# A nanobody against methylmalonyl-CoA epimerase

An arginine on a strand of bacterial methylmalonyl-CoA epimerase marks this site, where it meets both CDR1 and CDR3 of a nanobody binder.

Target sequence: MLGQLNHVAIAVPNVREAGEMYRTKFGAKVSDAVPQPDHGVTTVFVDLGNTKLELLEPLGENSPIAGFLAKNPRGGIHHVCIEVDDIDAACEQVTSEGITITGTGKPRVGAHGKPVVFLHPKDLYGTLVELEQA

Starting nanobody: DVQLVESGGGLVQAGGSLRLSCAASGFTFSDSQMYWGRQAPGKGREWVSDITSKGDATYYASSVKGRFTISRDNAKNTLYLQMNNLKPEDTALYYCVKASSIYALEDKDVWGQGTQVTVSS

The predicted pose of the binder on its target:
């Protein structure tokens, strides 16, 4: 069921500063900052060719990643995103294996306009895993 | 105080259509992802359809895809569900839901009171 690595998400205090660091110090191809008020983050992508880094900054007073940054004030890897061919089938499979889907427990349209789910780190060796419809 | 008030439910024959509305207040509607859920008698809650805050992306449960259309009017703080070609299995209490962020580990969705849809054969 698991396909390509879509992105590695890194929570940072400031996506514009982090994005500029990747652009200037590594010569990376870096996107504009995009607010995602639905999800309480602002995103910047660093394109690596074969995958991308998704830089995340809290947006708004109740951002769901604020707690992560309180514990990791300099930033850190927040989650990994792996593509699946059929998000509904993937959800049925992971649930049948006893893996907990976070939040609503069902696929939702994510920050990239595609259906996603997040798998609870308690079931995945402390790693927050996102599955995204290819 | 988040308030979600659904309307537009009723009794309809199979093959018919209904349009549900949800009046939203107490939060910034245009910044919030919204969805419709439903609960059939004796069943658990089922997710039906999802729409981004800008309305530029939608997603549907396979059981309703091609028959139901979710939409929103951010100027009127209103969420809609157009239901066409209704089937008896669509009989349920339909809820407007303010979605929590996909990044939230806990379920922070806020559900309305629901509007009953009954589809007779």
């Amino acid at each position: 069921m698991l396909g390509q690595l879509n992105h590695v998400a890194i929570a940072v205090p400031n996506v514009r500063e982090a994005g500029e660091m990747y652009r200037t110090k590594f010569g990376a191809k870096v996107s504009d900052a995009v607010p995602q008020p639905d999800h309480g983050v602002t995103t910047v992508f660093v394109d690596l060719g074969n995958t991308k880094l998704e830089l995340l900054e809290p947006l708004g007073e109740n951002s769901p990643i604020a707690g992560f940054l309180a514990k990791n004030p300099r930033g850190g890897i927040h989650h990994v995103c792996i593509e699946v061919d059929d998000i509904d089938a993937a959800c049925e499979q992971v649930t049948s294996e006893g893996i907990t889907i976070t939040g609503t427990g069902k696929p939702r349209v994510g920050a990239h306009g595609k259906p996603v789910v997040f798998l609870h780190p308690k079931d995945l060796y402390g790693t927050l895993v996102e599955l995204e419809q290819a | 105080d988040v308030q979600l008030v659904e309307s537009g439910g009723g009794l309809v024959q199979a093959g018919g259509s209904l349009r549900l509305s949800c009046a939203a207040s107490g939060f910034t509607f245009s910044d919030s992802q919204m969805y419709w859920g439903r609960q059939a008698p004796g069943k658990g809650r089922e997710w039906v359809s999802d729409i981004t805050s800008k309305g530029d992306a939608t997603y549907y449960a396979s059981s309703v895809k091609g028959r139901f259309t979710i939409s929103r009017d951010n100027a009127k703080n209103t969420l809609y569900l157009q239901m066409n070609n209704l089937k008896p299995e669509d009989t349920a209490l339909y809820y407007c839901v303010k979605a929590s962020s996909i990044y939230a580990l806990e379920d922070k969705d806020v559900w309305g009171q629901g509007t009953q849809v009954t589809v007779s054969s």

All structures and binding effects here come from computation rather than experiment. Numbering runs sequentially along each chain, without an antibody scheme. Target residues are labelled as such, so the arginine is target R108. Each variant is built on the current lead, initially the starting nanobody.

## CDR1 and CDR2

What does Y35N+S53E do?

Prediction: Binding is greatly reduced, and the complex cannot be modelled reliably. Y35 only grazes target T104, while S53 hydrogen-bonds to target D38. Glutamate beside that aspartate may be repelled, though neither swap is tested alone.

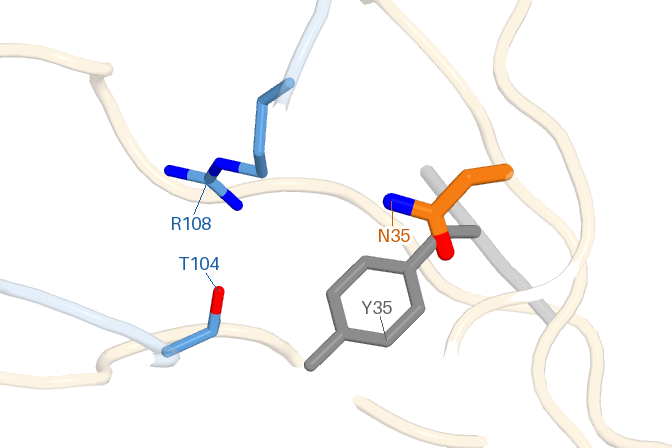
Y35N near target T104 and R108, with the old side chain gray, the new one orange and target residues blue. Only one of the repeated predictions is pictured each time, with dashes for its possible hydrogen bonds; some don't hold up in repeat predictions, and the text doesn't count them.

## The later part of CDR3

How does D107T fare?

Prediction: Binding is reduced. D107 lies against target G103 and T104, whereas threonine keeps only the glycine contact. Its branched side chain may fit this loop less well.

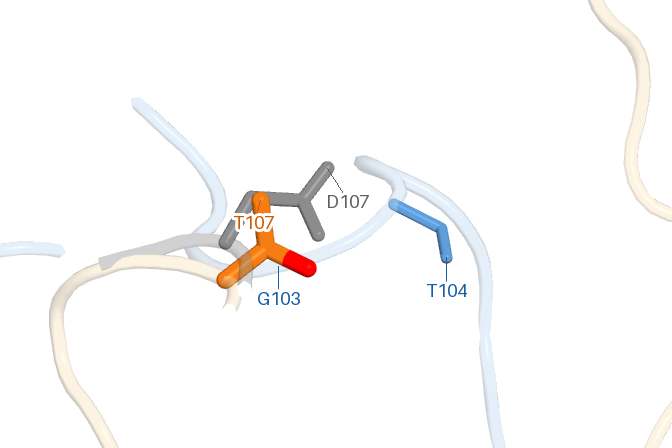
D107T beside target G103 and T104.

What follows from A104Y+L105G?

Prediction: Binding is sharply reduced, with no dependable placement of the nanobody. A104 brushes target P64, T102 and G103. L105 rests on target T102 and shares a backbone hydrogen bond with target G103. Tyrosine could crowd the site, or glycine could loosen the loop.

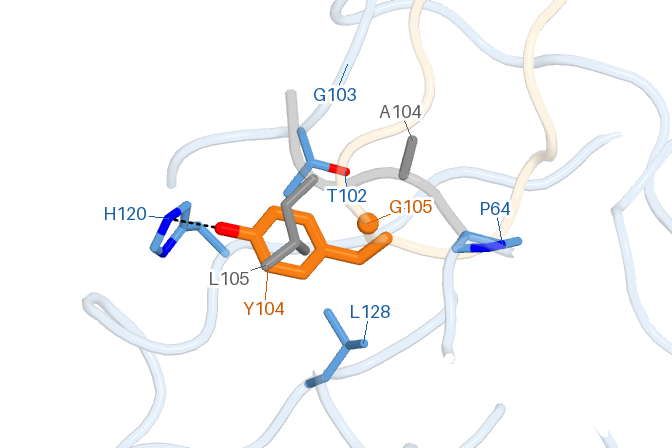
A104Y+L105G among target P64, T102, G103, H120 and L128.

## Around target D38 and R108

What happens with S53H+T100's counterpart in the starting design, S100, changed together as S53H+S100T?

Prediction: Binding is improved, and this variant becomes the current lead. In CDR2, H53 keeps a hydrogen bond to target D38 and adds packing against target P37 and D38. In CDR3, T100 retains the backbone hydrogen bond to target R108 and now reaches target G103. Either added contact could contribute.

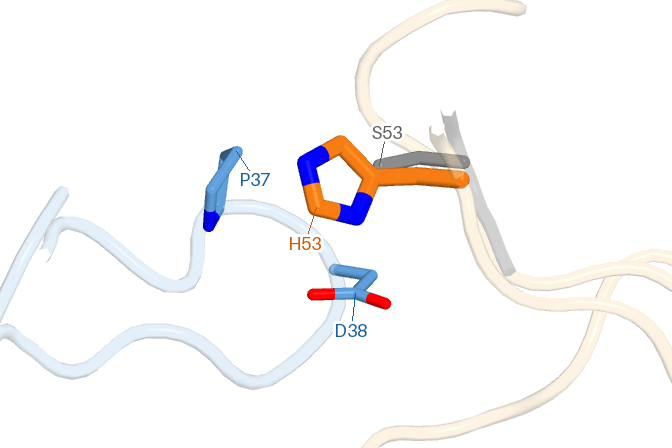
S53H beside target P37 and D38.

How does D50Q+I102L+D107Y compare?

Prediction: Binding is strongly reduced, and no trustworthy complex emerges. In the current lead, D50 of CDR2 forms a salt bridge with target R108, I102 nestles against target V116 and F118, and D107 touches target G103. Lost charge, altered branching or added bulk could each be responsible.

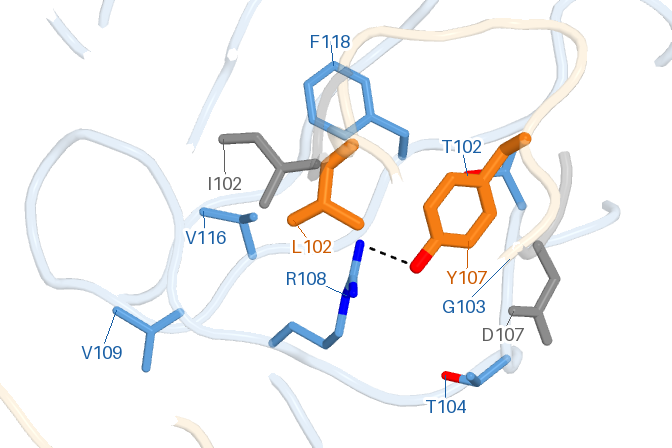
I102L+D107Y with target T102, G103, T104, R108, V109, V116 and F118.

What is the effect of T52S+H53S+A104E?

Prediction: Binding is essentially unchanged, so the current lead stays. S52 has less contact with target V109 than threonine does, and S53 hydrogen-bonds to target D38 but gives up target P37. E104, like alanine, only skims the surface. Histidine at 53 seems dispensable here, although the swaps may offset one another.

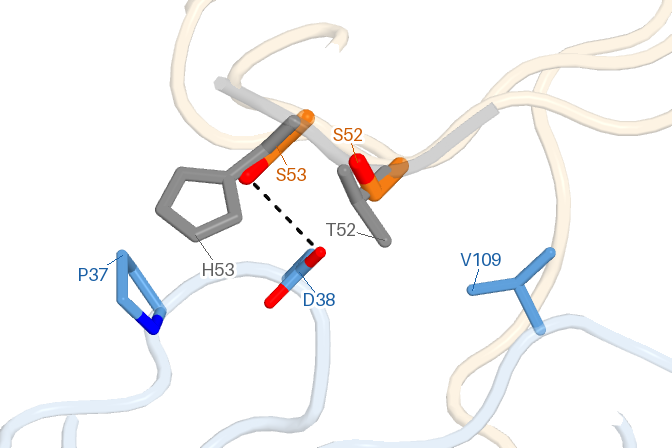
T52S+H53S near target P37, D38 and V109.

## The CDR3 tip and the loops beside it

What does A104P do?

Prediction: Binding is greatly reduced, leaving the nanobody's position uncertain. Alanine's faint contacts with target P64, T102 and G103 do not explain this. Proline restricts the backbone and removes its amide hydrogen, which may distort CDR3.

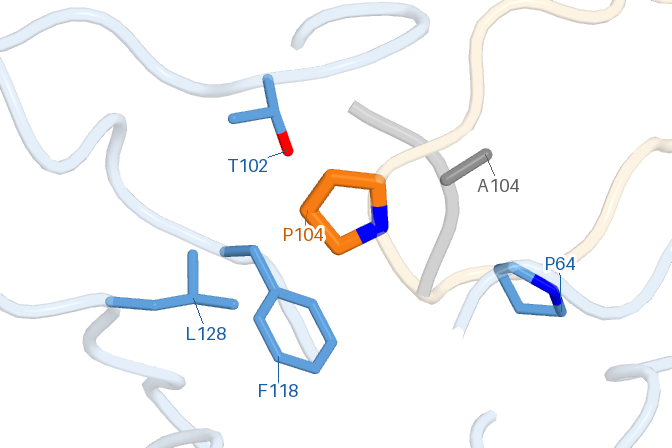
A104P near target P64, T102, F118 and L128.

How does the CDR1 swap Q33N turn out?

Prediction: Binding is reduced by a wide margin. Q33 hydrogen-bonds to target H39, R108 and the backbone of target V109. Asparagine, a methylene shorter, bonds to target D38 instead. Contacts shift elsewhere, including a new salt bridge from binder D109 to target R108, but glutamine's reach appears to matter more.

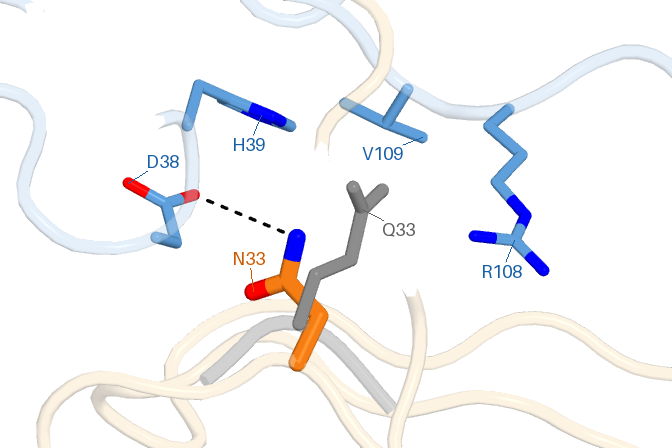
Q33N among target D38, H39, R108 and V109.

What comes of I102S+Y103W?

Prediction: Binding is severely reduced, with no credible bound arrangement. I102 contacts target H39, R108, G110, V116 and F118, while Y103 sits among target H39, V41, L56, P64, H79 and F118. Serine may leave this largely nonpolar surface uncovered, and tryptophan may be too large for it.

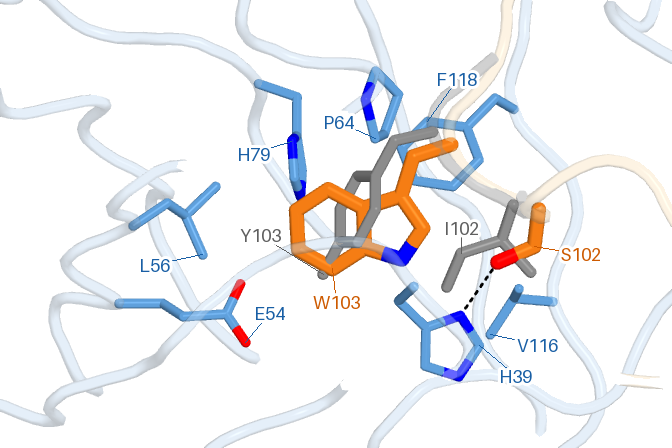
I102S+Y103W with target H39, E54, L56, P64, H79, V116 and F118.

## Along the target's strands

What about D50W alone?

Prediction: Binding is greatly reduced, and the modelled complex is unreliable. Aspartate pairs with target R108 and hydrogen-bonds to the backbone of target V109. A bulky, uncharged ring probably cannot replace those interactions or fit the space.

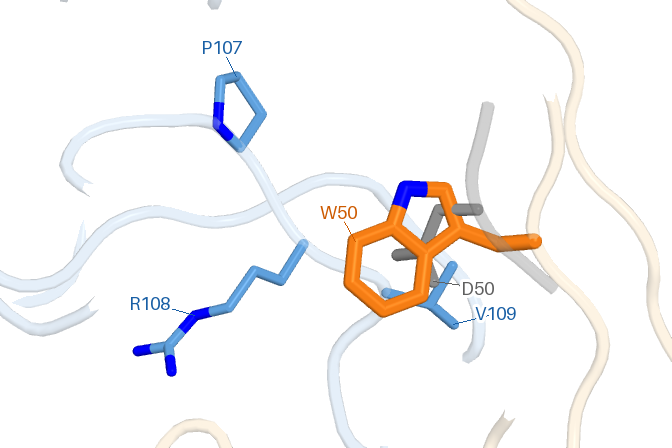
D50W beside target P107, R108 and V109.

How does the CDR3 variant I102V+L105M+D107N fare?

Prediction: Binding is improved, and all three swaps pass into the current lead. V102 and N107 keep their predecessors' contacts. M105 retains leucine's and extends to target H120, P121 and L128, which plausibly suits its long, flexible, nonpolar chain. Y103 also gains a hydrogen bond to target E54, while D50 loses its salt bridge. This variant cannot separate the swaps' contributions.

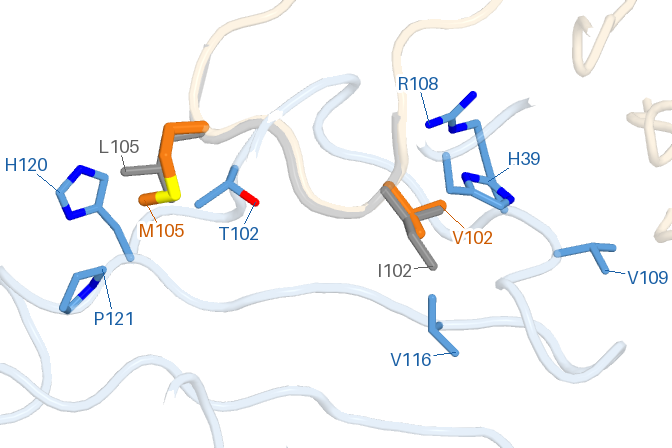
I102V+L105M with target H39, T102, R108, V109, V116, H120 and P121.

## CDR1 and CDR2 beside target D38

What does T52N change?

Prediction: Binding is improved, making this the current lead. T52 rests against target V109, whereas N52 only lightly touches target D38 and V109. These contacts do not explain the gain.

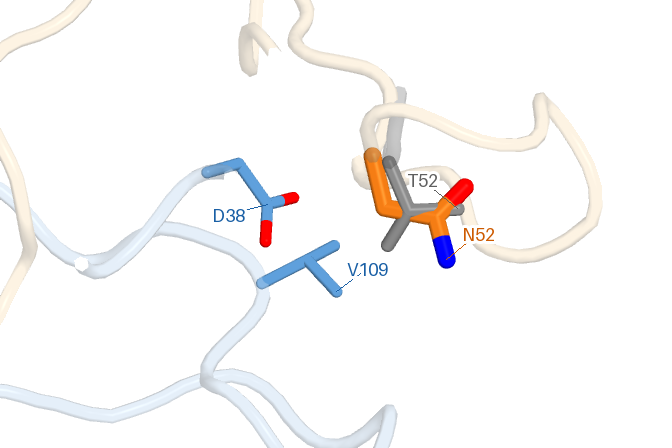
T52N near target D38 and V109.

What results from D31Y+S32V?

Prediction: Binding is much reduced. Position 31 still touches target P37 and keeps its backbone hydrogen bond with target D38, which position 32 still grazes. Elsewhere, Q33 loses contact with target D38, Y35 with target R108, and binder D109 with target T104. The larger side chains may displace CDR1.

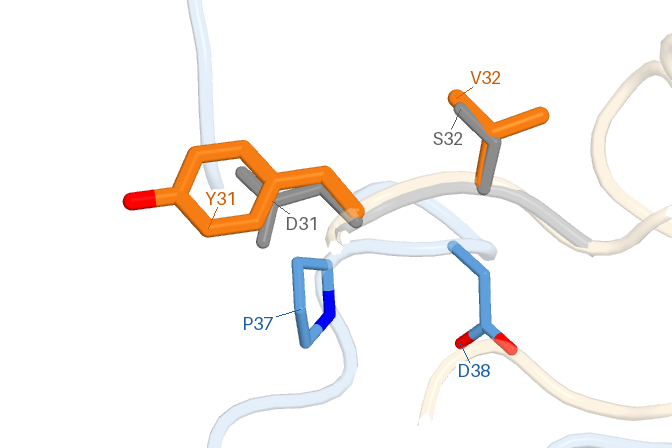
D31Y+S32V beside target P37 and D38.

## The middle of CDR3

How does M105E compare?

Prediction: Binding is reduced. Glutamate hydrogen-bonds to target H120 but loses contact with target T102, P121 and L128, along with the backbone bond to target G103. The new polar interaction seems a poor trade for methionine's broad packing.

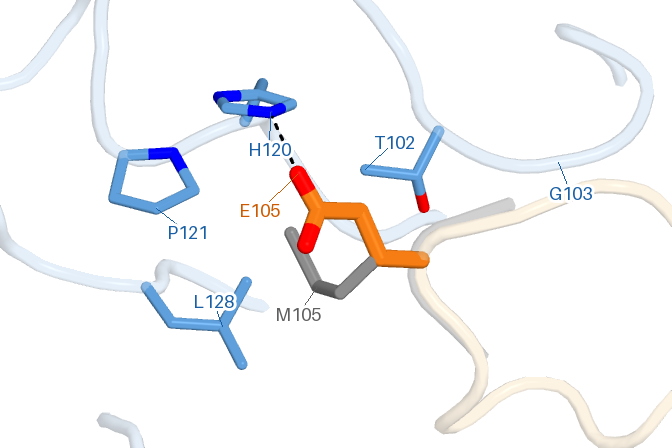
M105E among target T102, G103, H120, P121 and L128.

What does the reversal V102I do?

Prediction: Binding is about unchanged, and the current lead keeps valine. Both side chains touch the same target residues, and the backbone bond to target H39 persists. D50 regains its salt bridge as Y103 loses its bond to target E54. The earlier gain therefore probably owes more to L105M or D107N than to I102V.

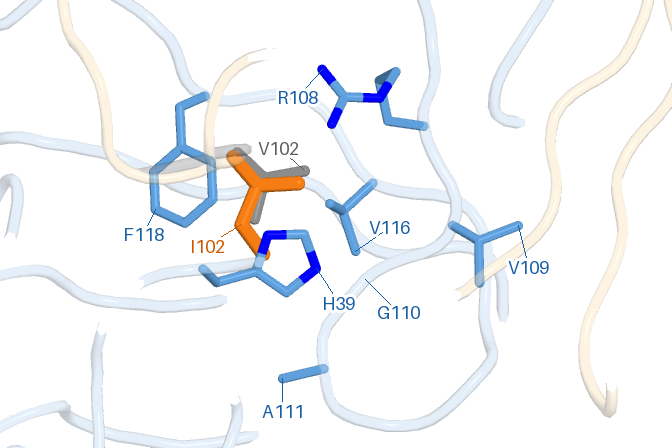
V102I with target H39, R108, V109, G110, A111, V116 and F118.

## The whole interface

The best design carries T52N+S53H+S100T+I102V+L105M+D107N, and its predicted binding is greatly improved over the start, with a confidently modelled interface.

Final nanobody: DVQLVESGGGLVQAGGSLRLSCAASGFTFSDSQMYWGRQAPGKGREWVSDINHKGDATYYASSVKGRFTISRDNAKNTLYLQMNNLKPEDTALYYCVKATSVYAMENKDVWGQGTQVTVSS

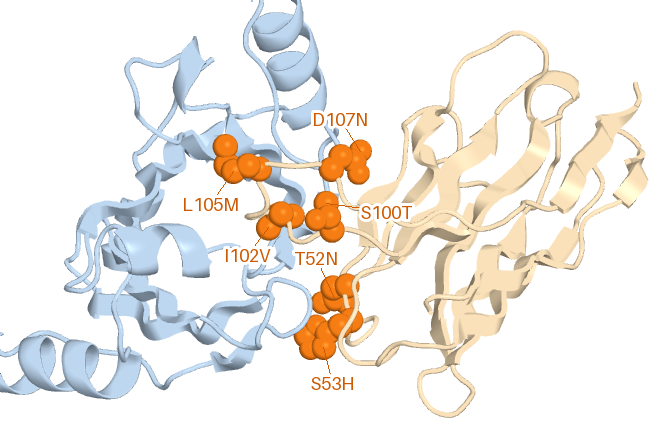
The final complex, with the target pale blue, the binder pale orange and side chains that differ from the start as orange spheres.

The predictions favor a CDR3 that covers the target's nonpolar surface: valine or isoleucine at 102, tyrosine at 103 (never varied alone), and methionine over glutamate at 105. Around it they favor polar side chains, with Q33 and D50 reaching target R108 and V109, asparagine at 52, and histidine or serine at 53 to hydrogen-bond with target D38.

They disfavor shortening Q33, tryptophan at 50, proline at 104 and threonine at 107. Bulk at 31 and 32, an acid at 53, serine at 102 and glycine at 105 also look risky, though that evidence comes only from combined swaps.